# Fitting a helical minibinder to a thioredoxin-like fold protein

A site that mixes exposed hydrophobic side chains, acidic groups and open backbone poses an awkward chemical problem: a binder has to cover the greasy parts without burying polar atoms that then lack a partner. The target here, a thioredoxin-like fold domain-containing protein from Enterococcaceae, offered such a surface. All structures and binding effects described below were computed, and none was measured.

Target sequence: MDISVIKPEFVNDLNGIKIGSNQAPKKIIEFMNLRCPFCKQWFEDSQELLTKAVIEGKVQRIIKLLDKDKESLQRGNIMHEYISDDSEKALQQIQQVYASQENWKELSLEQVANYAEKTLQLEQQPNQNLQQEIRNEADQANIKFVPTILVDDFIFNESVTQDELKEYLSL

Starting minibinder, 69 residues: GPEESQALLILALRTVDELRERYSLEQIAAMTQASIDALEARGKGLSDVEYRALRKMLSAAQHYIFQGD

Folding the sequences together gives this model.
Amino acid sequence: MDISVIKPEFVNDLNGIKIGSNQAPKKIIEFMNLRCPFCKQWFEDSQELLTKAVIEGKVQRIIKLLDKDKESLQRGNIMHEYISDDSEKALQQIQQVYASQENWKELSLEQVANYAEKTLQLEQQPNQNLQQEIRNEADQANIKFVPTILVDDFIFNESVTQDELKEYLSL
Amino acid sequence: GPEESQALLILALRTVDELRERYSLEQIAAMTQASIDALEARGKGLSDVEYRALRKMLSAAQHYIFQGD
Repeated sequence: MDISVIKPEFVNDLNGIKIGSNQAPKKIIEFMNLRCPFCKQWFEDSQELLTKAVIEGKVQRIIKLLDKDKESLQRGNIMHEYISDDSEKALQQIQQVYASQENWKELSLEQVANYAEKTLQLEQQPNQNLQQEIRNEADQANIKFVPTILVDDFIFNESVTQDELKEYLSL
Repeated sequence: GPEESQALLILALRTVDELRERYSLEQIAAMTQASIDALEARGKGLSDVEYRALRKMLSAAQHYIFQGD
């Protein structure tokens, strides 16, 4: 099995959905795919802490929706095309997509697109340049699994505890 | 420190990879979950070092099942 070290020096704080102040003392960078159940777990488990930290100006979230070639994740790639470039709207849409994951997680790719459009009432808004930049960034950083979360040089996934997360974010 | 956070993830993945020589990924996940359940039955939780390590092992096994090579 090929296990490689993640290289945080290749992860930027520029690309992605930015929630909160650019002036926040901590930034949390979240590589995620909308089909991944562990990304859903991370998103839902961290939402209370991160929402409070963002509102208080202590943390900026930078969500990087990562397209993956792995068959298990391709449905998420479709859903990524339906997330707005407006950060407040995007966060709400991601919540809707994860909350409904059980309903679309086994559909065909065409049916996932129909679900996004008809049931979730989302509009297709692909950003191919951003999608490619995020893929290149993940490749350069050697990020192979989602979710991968970075705060400064701390690197973790959905298995992080609330106490560890608070420590990493200085909360 | 920060290098230790990644080291814990790598250790969990390596441990699962070594166990795969003897067990299926599904067996590894089930065995790990049973160990977590046993600790919970003894009143252990997220404050316990072994409990946290088992959570990382379970995560690693599940990630290999879902998105591994």

In the starting model, binder helix 1 lay against the target's N-terminal segment and the strand from Phe154 to Phe156. Helix 3 ran from the target's Glu164 across to its Phe38 and Phe145. Each trial made one replacement in the best design so far, called the template, and was judged against it.

## Trial 1: H63Q

The binder's His63, in helix 3, touched the target's Phe38, Phe145 and Glu158 and hydrogen-bonded to that glutamate. Replacing it with glutamine was predicted to be harmless but no gain, so the template kept histidine. Gln63 held the hydrogen bond and the Phe145 contact while losing Phe38, and binder Gln67 reached target Leu73. An amide could apparently cover the polar role of the imidazole.

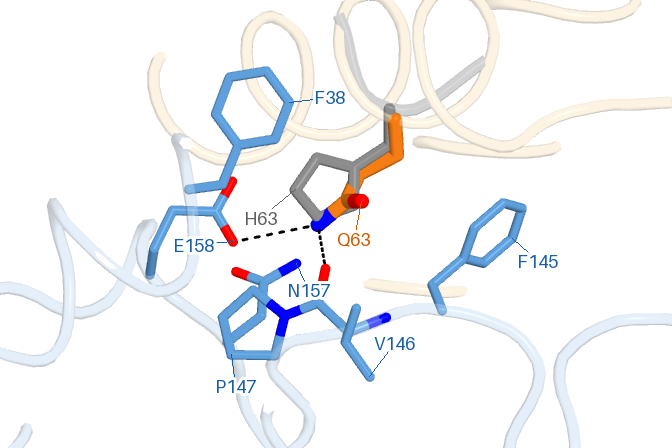
H63Q, with the old side chain gray, the new one orange and target residues, including Phe38, Phe145 and Glu158, blue. Dashes in these pictures mark polar contacts in a single prediction; the text counts only contacts that most of the models share.

## Trial 2: I10Y

Ile10 in binder helix 1 rested against the target's Ile3 and Val5. Tyrosine here was predicted to be very harmful and was dropped. It found no lasting contact, binder Pro2 left target Asp153 and Phe154, and binder Ser5 lost its hydrogen bond to the target's Ile155 backbone. The ring was probably too large for the space and dislodged the start of the helix.

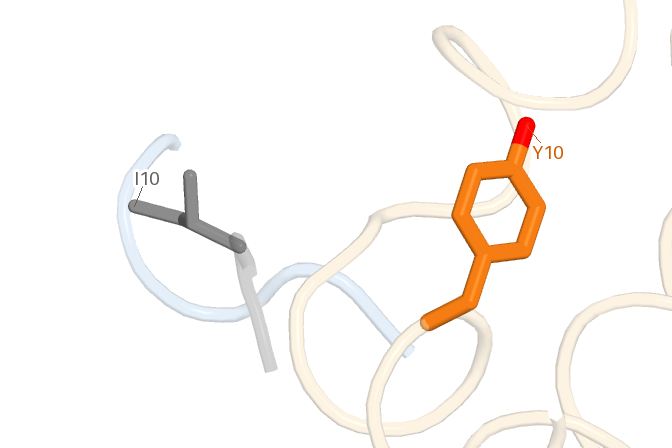
I10Y, with the old binder laid onto the new pose and no target residue near enough to draw.

## Trial 3: L9I

One position earlier, binder Leu9 lay on the target's Phe156. Its isomer isoleucine was predicted to be harmful, and leucine stayed. Ile9 still touched Phe156, but the salt bridge from binder Lys56 to target Glu164 disappeared. Branching next to the backbone may have altered how the helices sat on the target.

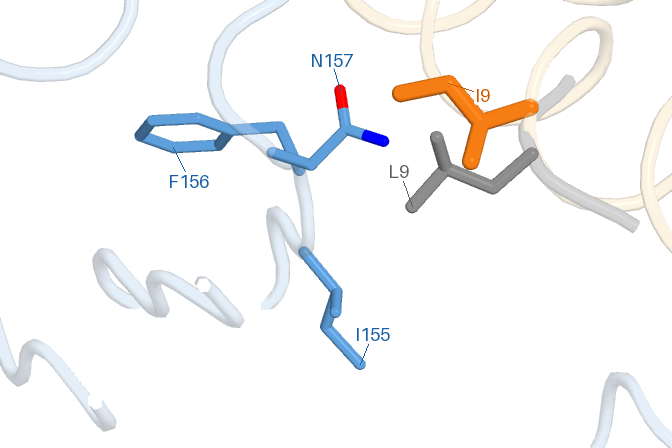
L9I beside the target's Ile155, Phe156 and Asn157.

## Trial 4: Q62R

Gln62 in binder helix 3 leaned on the target's Phe38. Arginine was predicted to be helpful, and this design became the template. Arg62 met the same ring, while binder Tyr64 lost contact with target Phe145. A guanidinium group can interact favorably with an aromatic face, which is a plausible reason, although the contacts alone did not explain the gain.

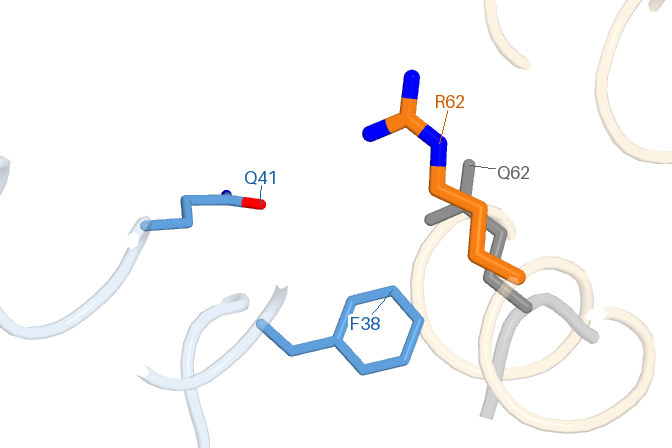
Q62R with the target's Phe38 and Gln41.

## Trial 5: H63N

With Arg62 in place, binder His63 touched target Phe38 and hydrogen-bonded to Glu158. The change to asparagine was predicted to be harmless, with no real advantage, and was not adopted. Asn63 kept both interactions and also touched target Phe145. As with glutamine, an amide seemed an even trade for histidine.

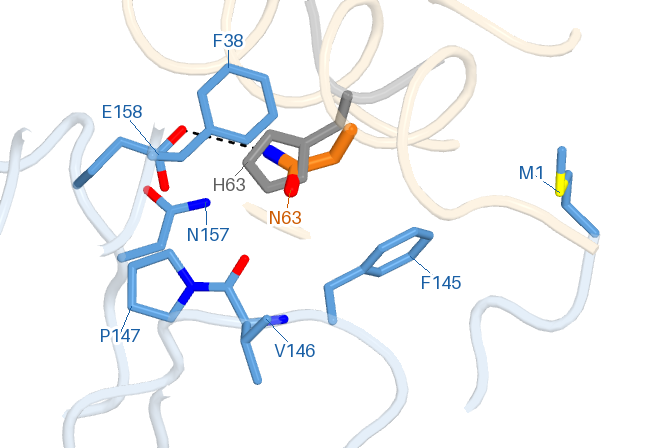
H63N among target residues including Met1, Phe38, Phe145 and Glu158.

## Trial 6: L13T

The binder's Leu13, in helix 1, sat against target Ile3. The prediction for threonine was harmful, so leucine remained. Thr13 had no stable partner, and binder Pro2 and Ser5 lost their holds around the target strand, despite added contacts from binder His63 and Tyr64. Threonine was probably too short and polar for this patch, and it also favors helices less than leucine does.

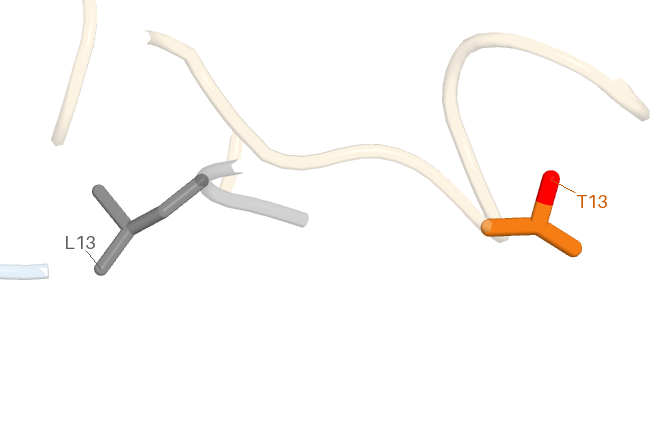
L13T, with the old binder overlaid on the new pose and no target residue within drawing range.

## Trial 7: R52E

Arg52 in binder helix 3 lay against the target's Glu164. Reversing its charge was predicted to be harmful, and the template was unchanged. Glu52 put a negative charge close to Glu164, and binder Arg55 lost its hydrogen bond to the target's Val160 backbone. Repulsion between the carboxylates was the likely cause.

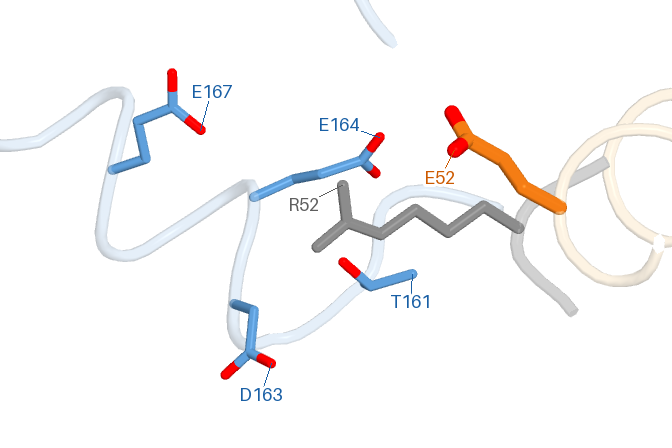
R52E near the target's Thr161, Asp163, Glu164 and Glu167.

## Trial 8: R62M

This trial returned to binder Arg62 and its contact with target Phe38. Methionine was predicted to be harmful, so arginine was carried forward. Met62 still touched the ring, but binder Leu9 left target Phe156 and binder Arg55 left target Ser159. Since glutamine, methionine and arginine all reached Phe38, arginine's advantage may have come from its charged, flat end group.

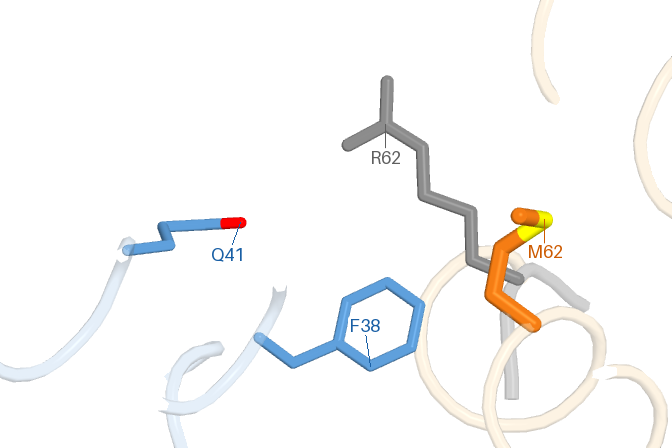
R62M alongside the target's Phe38 and Gln41.

## Trial 9: F66Y

Near the end of helix 3, binder Phe66 nestled among the target's Arg35, Pro37, Phe38, Ser72 and Leu73. Adding a hydroxyl was predicted to be harmful, and the replacement was discarded. Tyr66 kept Pro37 and Phe38 and made a backbone hydrogen bond to Ser72, but no longer fitted against Arg35, Ser72 or Leu73. The hydroxyl probably kept the ring from seating as fully.

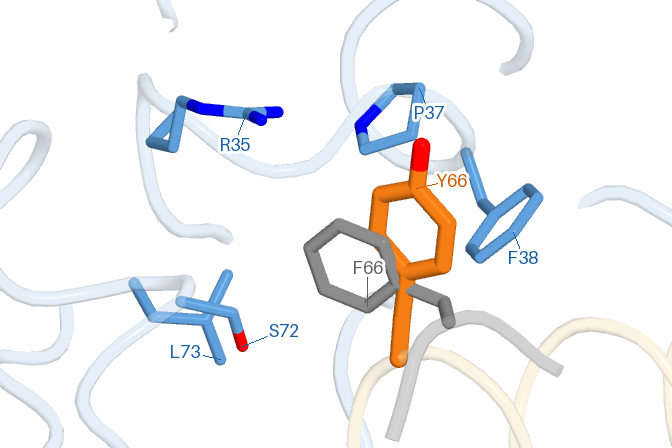
F66Y with the target's Arg35, Pro37, Phe38, Ser72 and Leu73.

## Trial 10: Y51L

Tyr51 in binder helix 3 touched the target's Thr161. Leucine came out as harmful in the prediction and was not kept. It made no persistent contact, and binder Arg55 lost its hydrogen bonds to the backbone of target Ser159 and Val160. Besides reaching farther, tyrosine may have helped to position that arginine, one helical turn away.

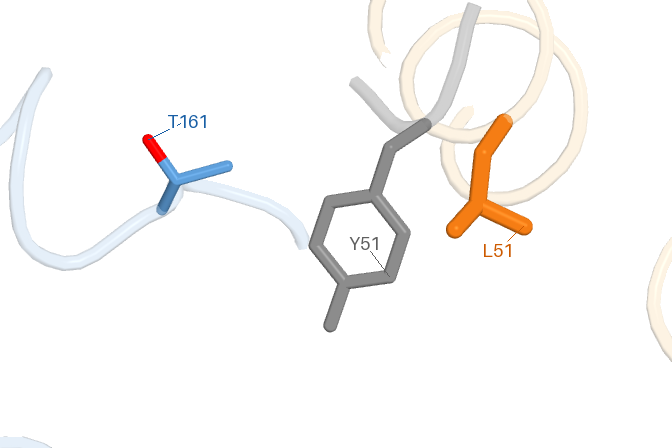
L51 in place of Y51 (Y51L), shown with the target's Thr161.

## Trial 11: L9V

Binder Leu9, still against target Phe156, was next shortened to valine. This was predicted to be harmful, and the template retained leucine. Val9 lost Phe156 and only grazed target Asn157, although binder Gln6 gained a main-chain hydrogen bond with target Ile155. Valine and isoleucine both branch at the beta carbon, which suggested that leucine's shape mattered as well as its hydrophobicity.

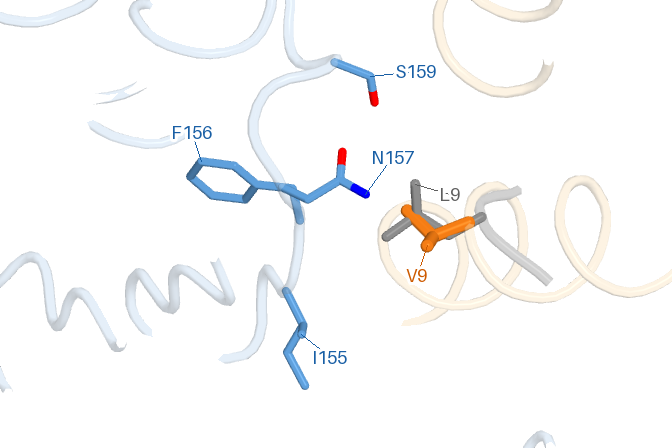
L9V with the target's Ile155, Phe156, Asn157 and Ser159.

## Trial 12: P2V

At the start of helix 1, binder Pro2 contacted the target's Asp153 and Phe154. A harmful effect was predicted for valine, so proline stayed. Val2 touched the same residues and binder Arg14 gained target Ile3, leaving the result unexplained by contacts. Proline's rigidity often suits the first turn of a helix and may have done so here.

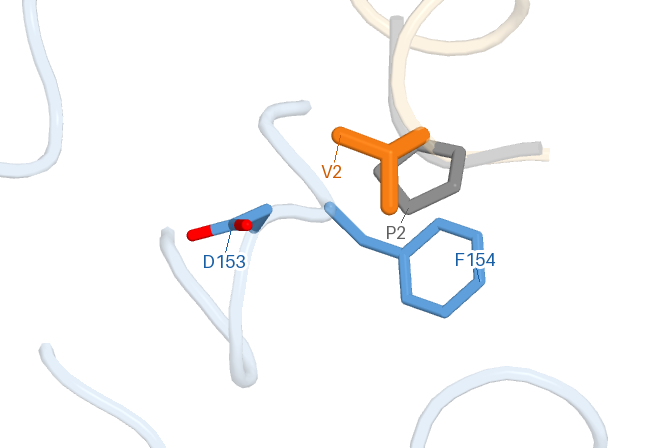
P2V next to the target's Asp153 and Phe154.

## Trial 13: F66H

Histidine was tried in place of binder Phe66, whose ring spanned the target's Arg35, Pro37, Phe38, Ser72 and Leu73. The replacement was predicted to be harmful and was set aside. Of those partners, His66 retained only Pro37 and Phe38. Together with the tyrosine result, this pointed to a hollow that preferred a nonpolar ring of phenylalanine's size.

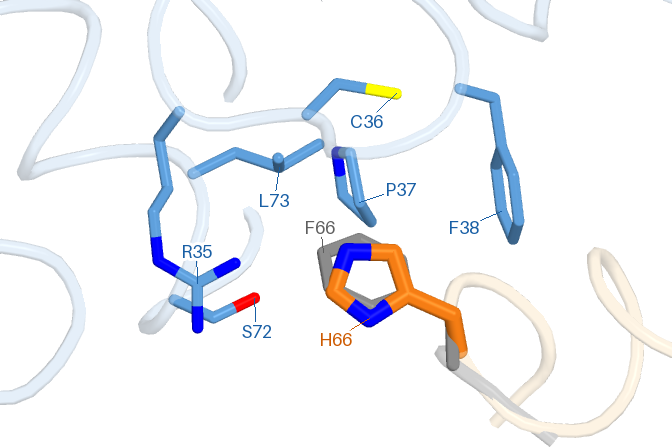
F66H with the target's Arg35, Cys36, Pro37, Phe38, Ser72 and Leu73.

## Trial 14: Q6L

Gln6 in binder helix 1 lay against the target's Val5, Ile6 and Ile155 and hydrogen-bonded to the Ile6 backbone. Leucine was predicted to be very harmful, and glutamine remained. Leu6 held no consistent contact, and binder Pro2 and Ser5 lost their interactions around the strand. Although the neighboring side chains were hydrophobic, the position seemed to depend on an amide that could pair with exposed backbone.

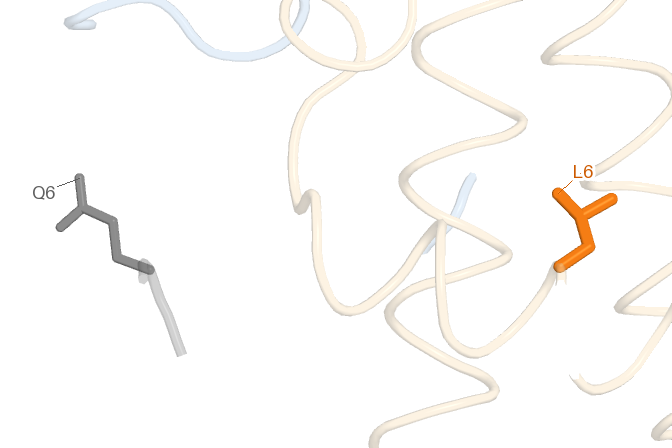
Q6L, with the old binder superimposed on the new pose and no target residue close enough to show.

## Trial 15: R55Q

In the template, Arg55 of binder helix 3 touched the target's Ser159 and Thr161 and hydrogen-bonded to the backbone of Ser159 and Val160. The prediction for glutamine was strongly harmful, so arginine was kept. Gln55 had no steady partner. Binder Arg52 took up a bond to the Ser159 backbone, but both it and Lys56 left target Glu164, and binder Leu9 left target Phe156. Glutamine probably lacked the reach and the array of donors needed to hold this loop.

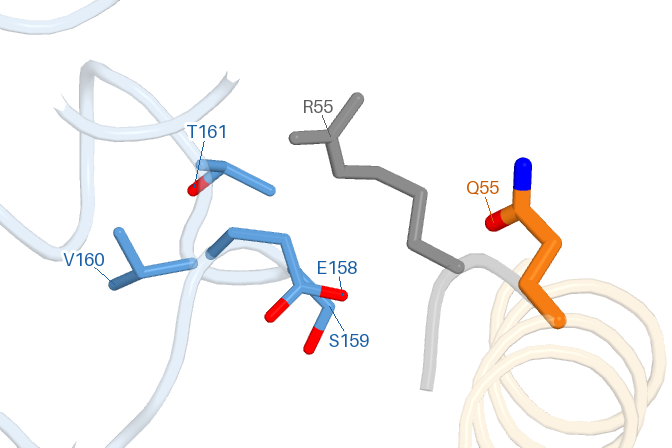
R55Q with the target's Glu158, Ser159, Val160 and Thr161.

## Trial 16: L13F

Binder Leu13, the neighbor of target Ile3, was enlarged to phenylalanine. This was predicted to be very harmful and was not carried forward. Phe13 settled on nothing, and binder Pro2 and Ser5 again lost their holds. With both a smaller polar residue and a larger aromatic one disfavored, the position appeared to need a medium-sized aliphatic side chain.

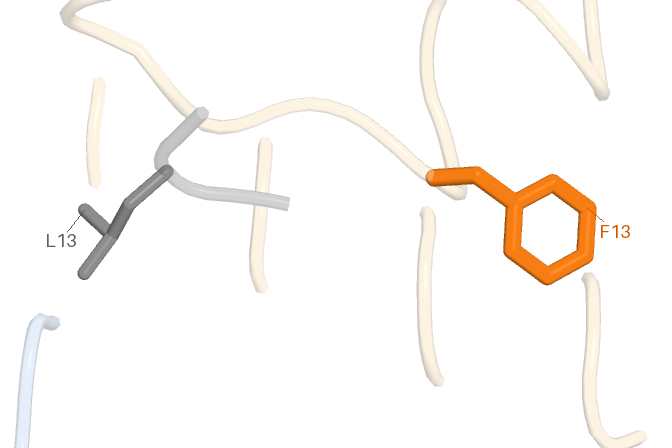
L13F, with the old binder placed over the new pose and no target residue near enough to include.

## Trial 17: H63Y

Binder His63, touching target Phe38 and hydrogen-bonded to Glu158, was replaced with tyrosine. The change was predicted to be very helpful, and the design became the template. Tyr63 gave up the Glu158 bond, lay against the target's Met1, Phe38 and Phe145, and hydrogen-bonded to its Val146 backbone. Tyrosine probably combined a broad packing surface with a hydroxyl placed beyond the reach of histidine or either amide.

The pose also shifted, so the gain may not have been purely local. Binder Pro2 traded target Asp153 for Glu167 and Tyr168, and binder Glu3 reached target Phe154. The binder's Ser5 lost its bond to target Ile155, and its Gln6 left target Val5.

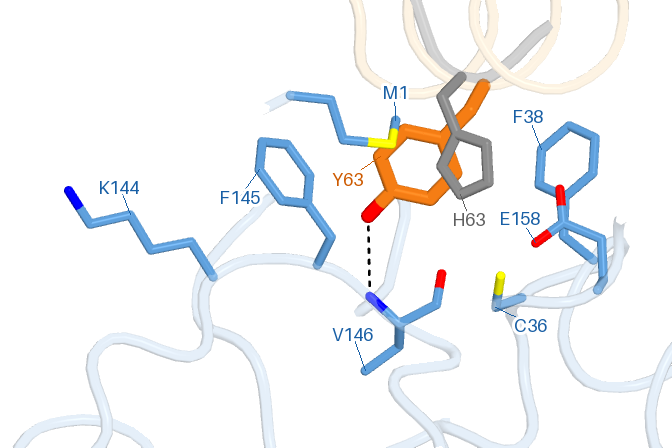
H63Y among target residues including Met1, Phe38, Phe145, Val146 and Glu158.

## The resulting design

The best design overall carried Q62R and H63Y and was predicted to be far better than the starting binder, with a confidently modelled interface.

Final sequence: GPEESQALLILALRTVDELRERYSLEQIAAMTQASIDALEARGKGLSDVEYRALRKMLSAARYYIFQGD

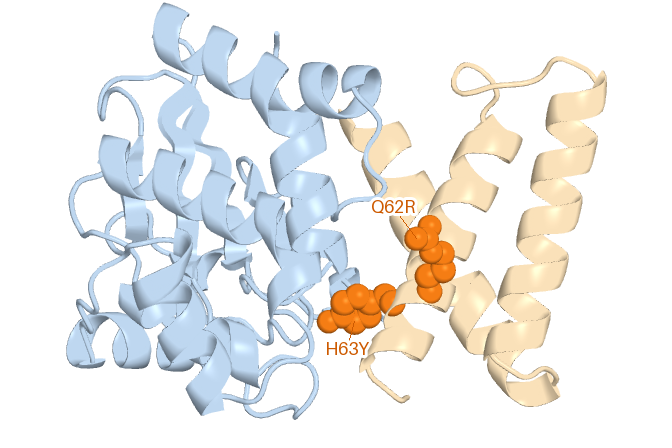
The whole final complex, with the target pale blue, the binder pale orange and the side chains changed by Q62R and H63Y as orange spheres.

## What this target wants from a binder

The predictions favored a cluster on binder helix 3 around the target's Phe38: arginine at 62, tyrosine at 63 to cover Phe145 and bond to the Val146 backbone, and phenylalanine at 66 between Pro37 and Leu73. Amides at 63 merely matched histidine, and more polar rings at 66 were disfavored.

Near the target's Glu164 they favored positive charge, with binder Arg52 and Lys56 both forming salt bridges in the final model. Binder Tyr51 and especially Arg55 were also preferred over their replacements, though both were tested before the pose shifted and neither was among the final contacts.

On helix 1, also probed only before that shift, the predictions favored proline at 2, a backbone-bonding glutamine at 6, and aliphatic Leu9, Ile10 and Leu13 against the patch formed by the target's Ile3 and Phe156. They argued against aromatic bulk at 10 or 13, beta-branched residues at 9 or 13, an acid facing Glu164, and giving up the side chains that hydrogen-bonded to the target's backbone.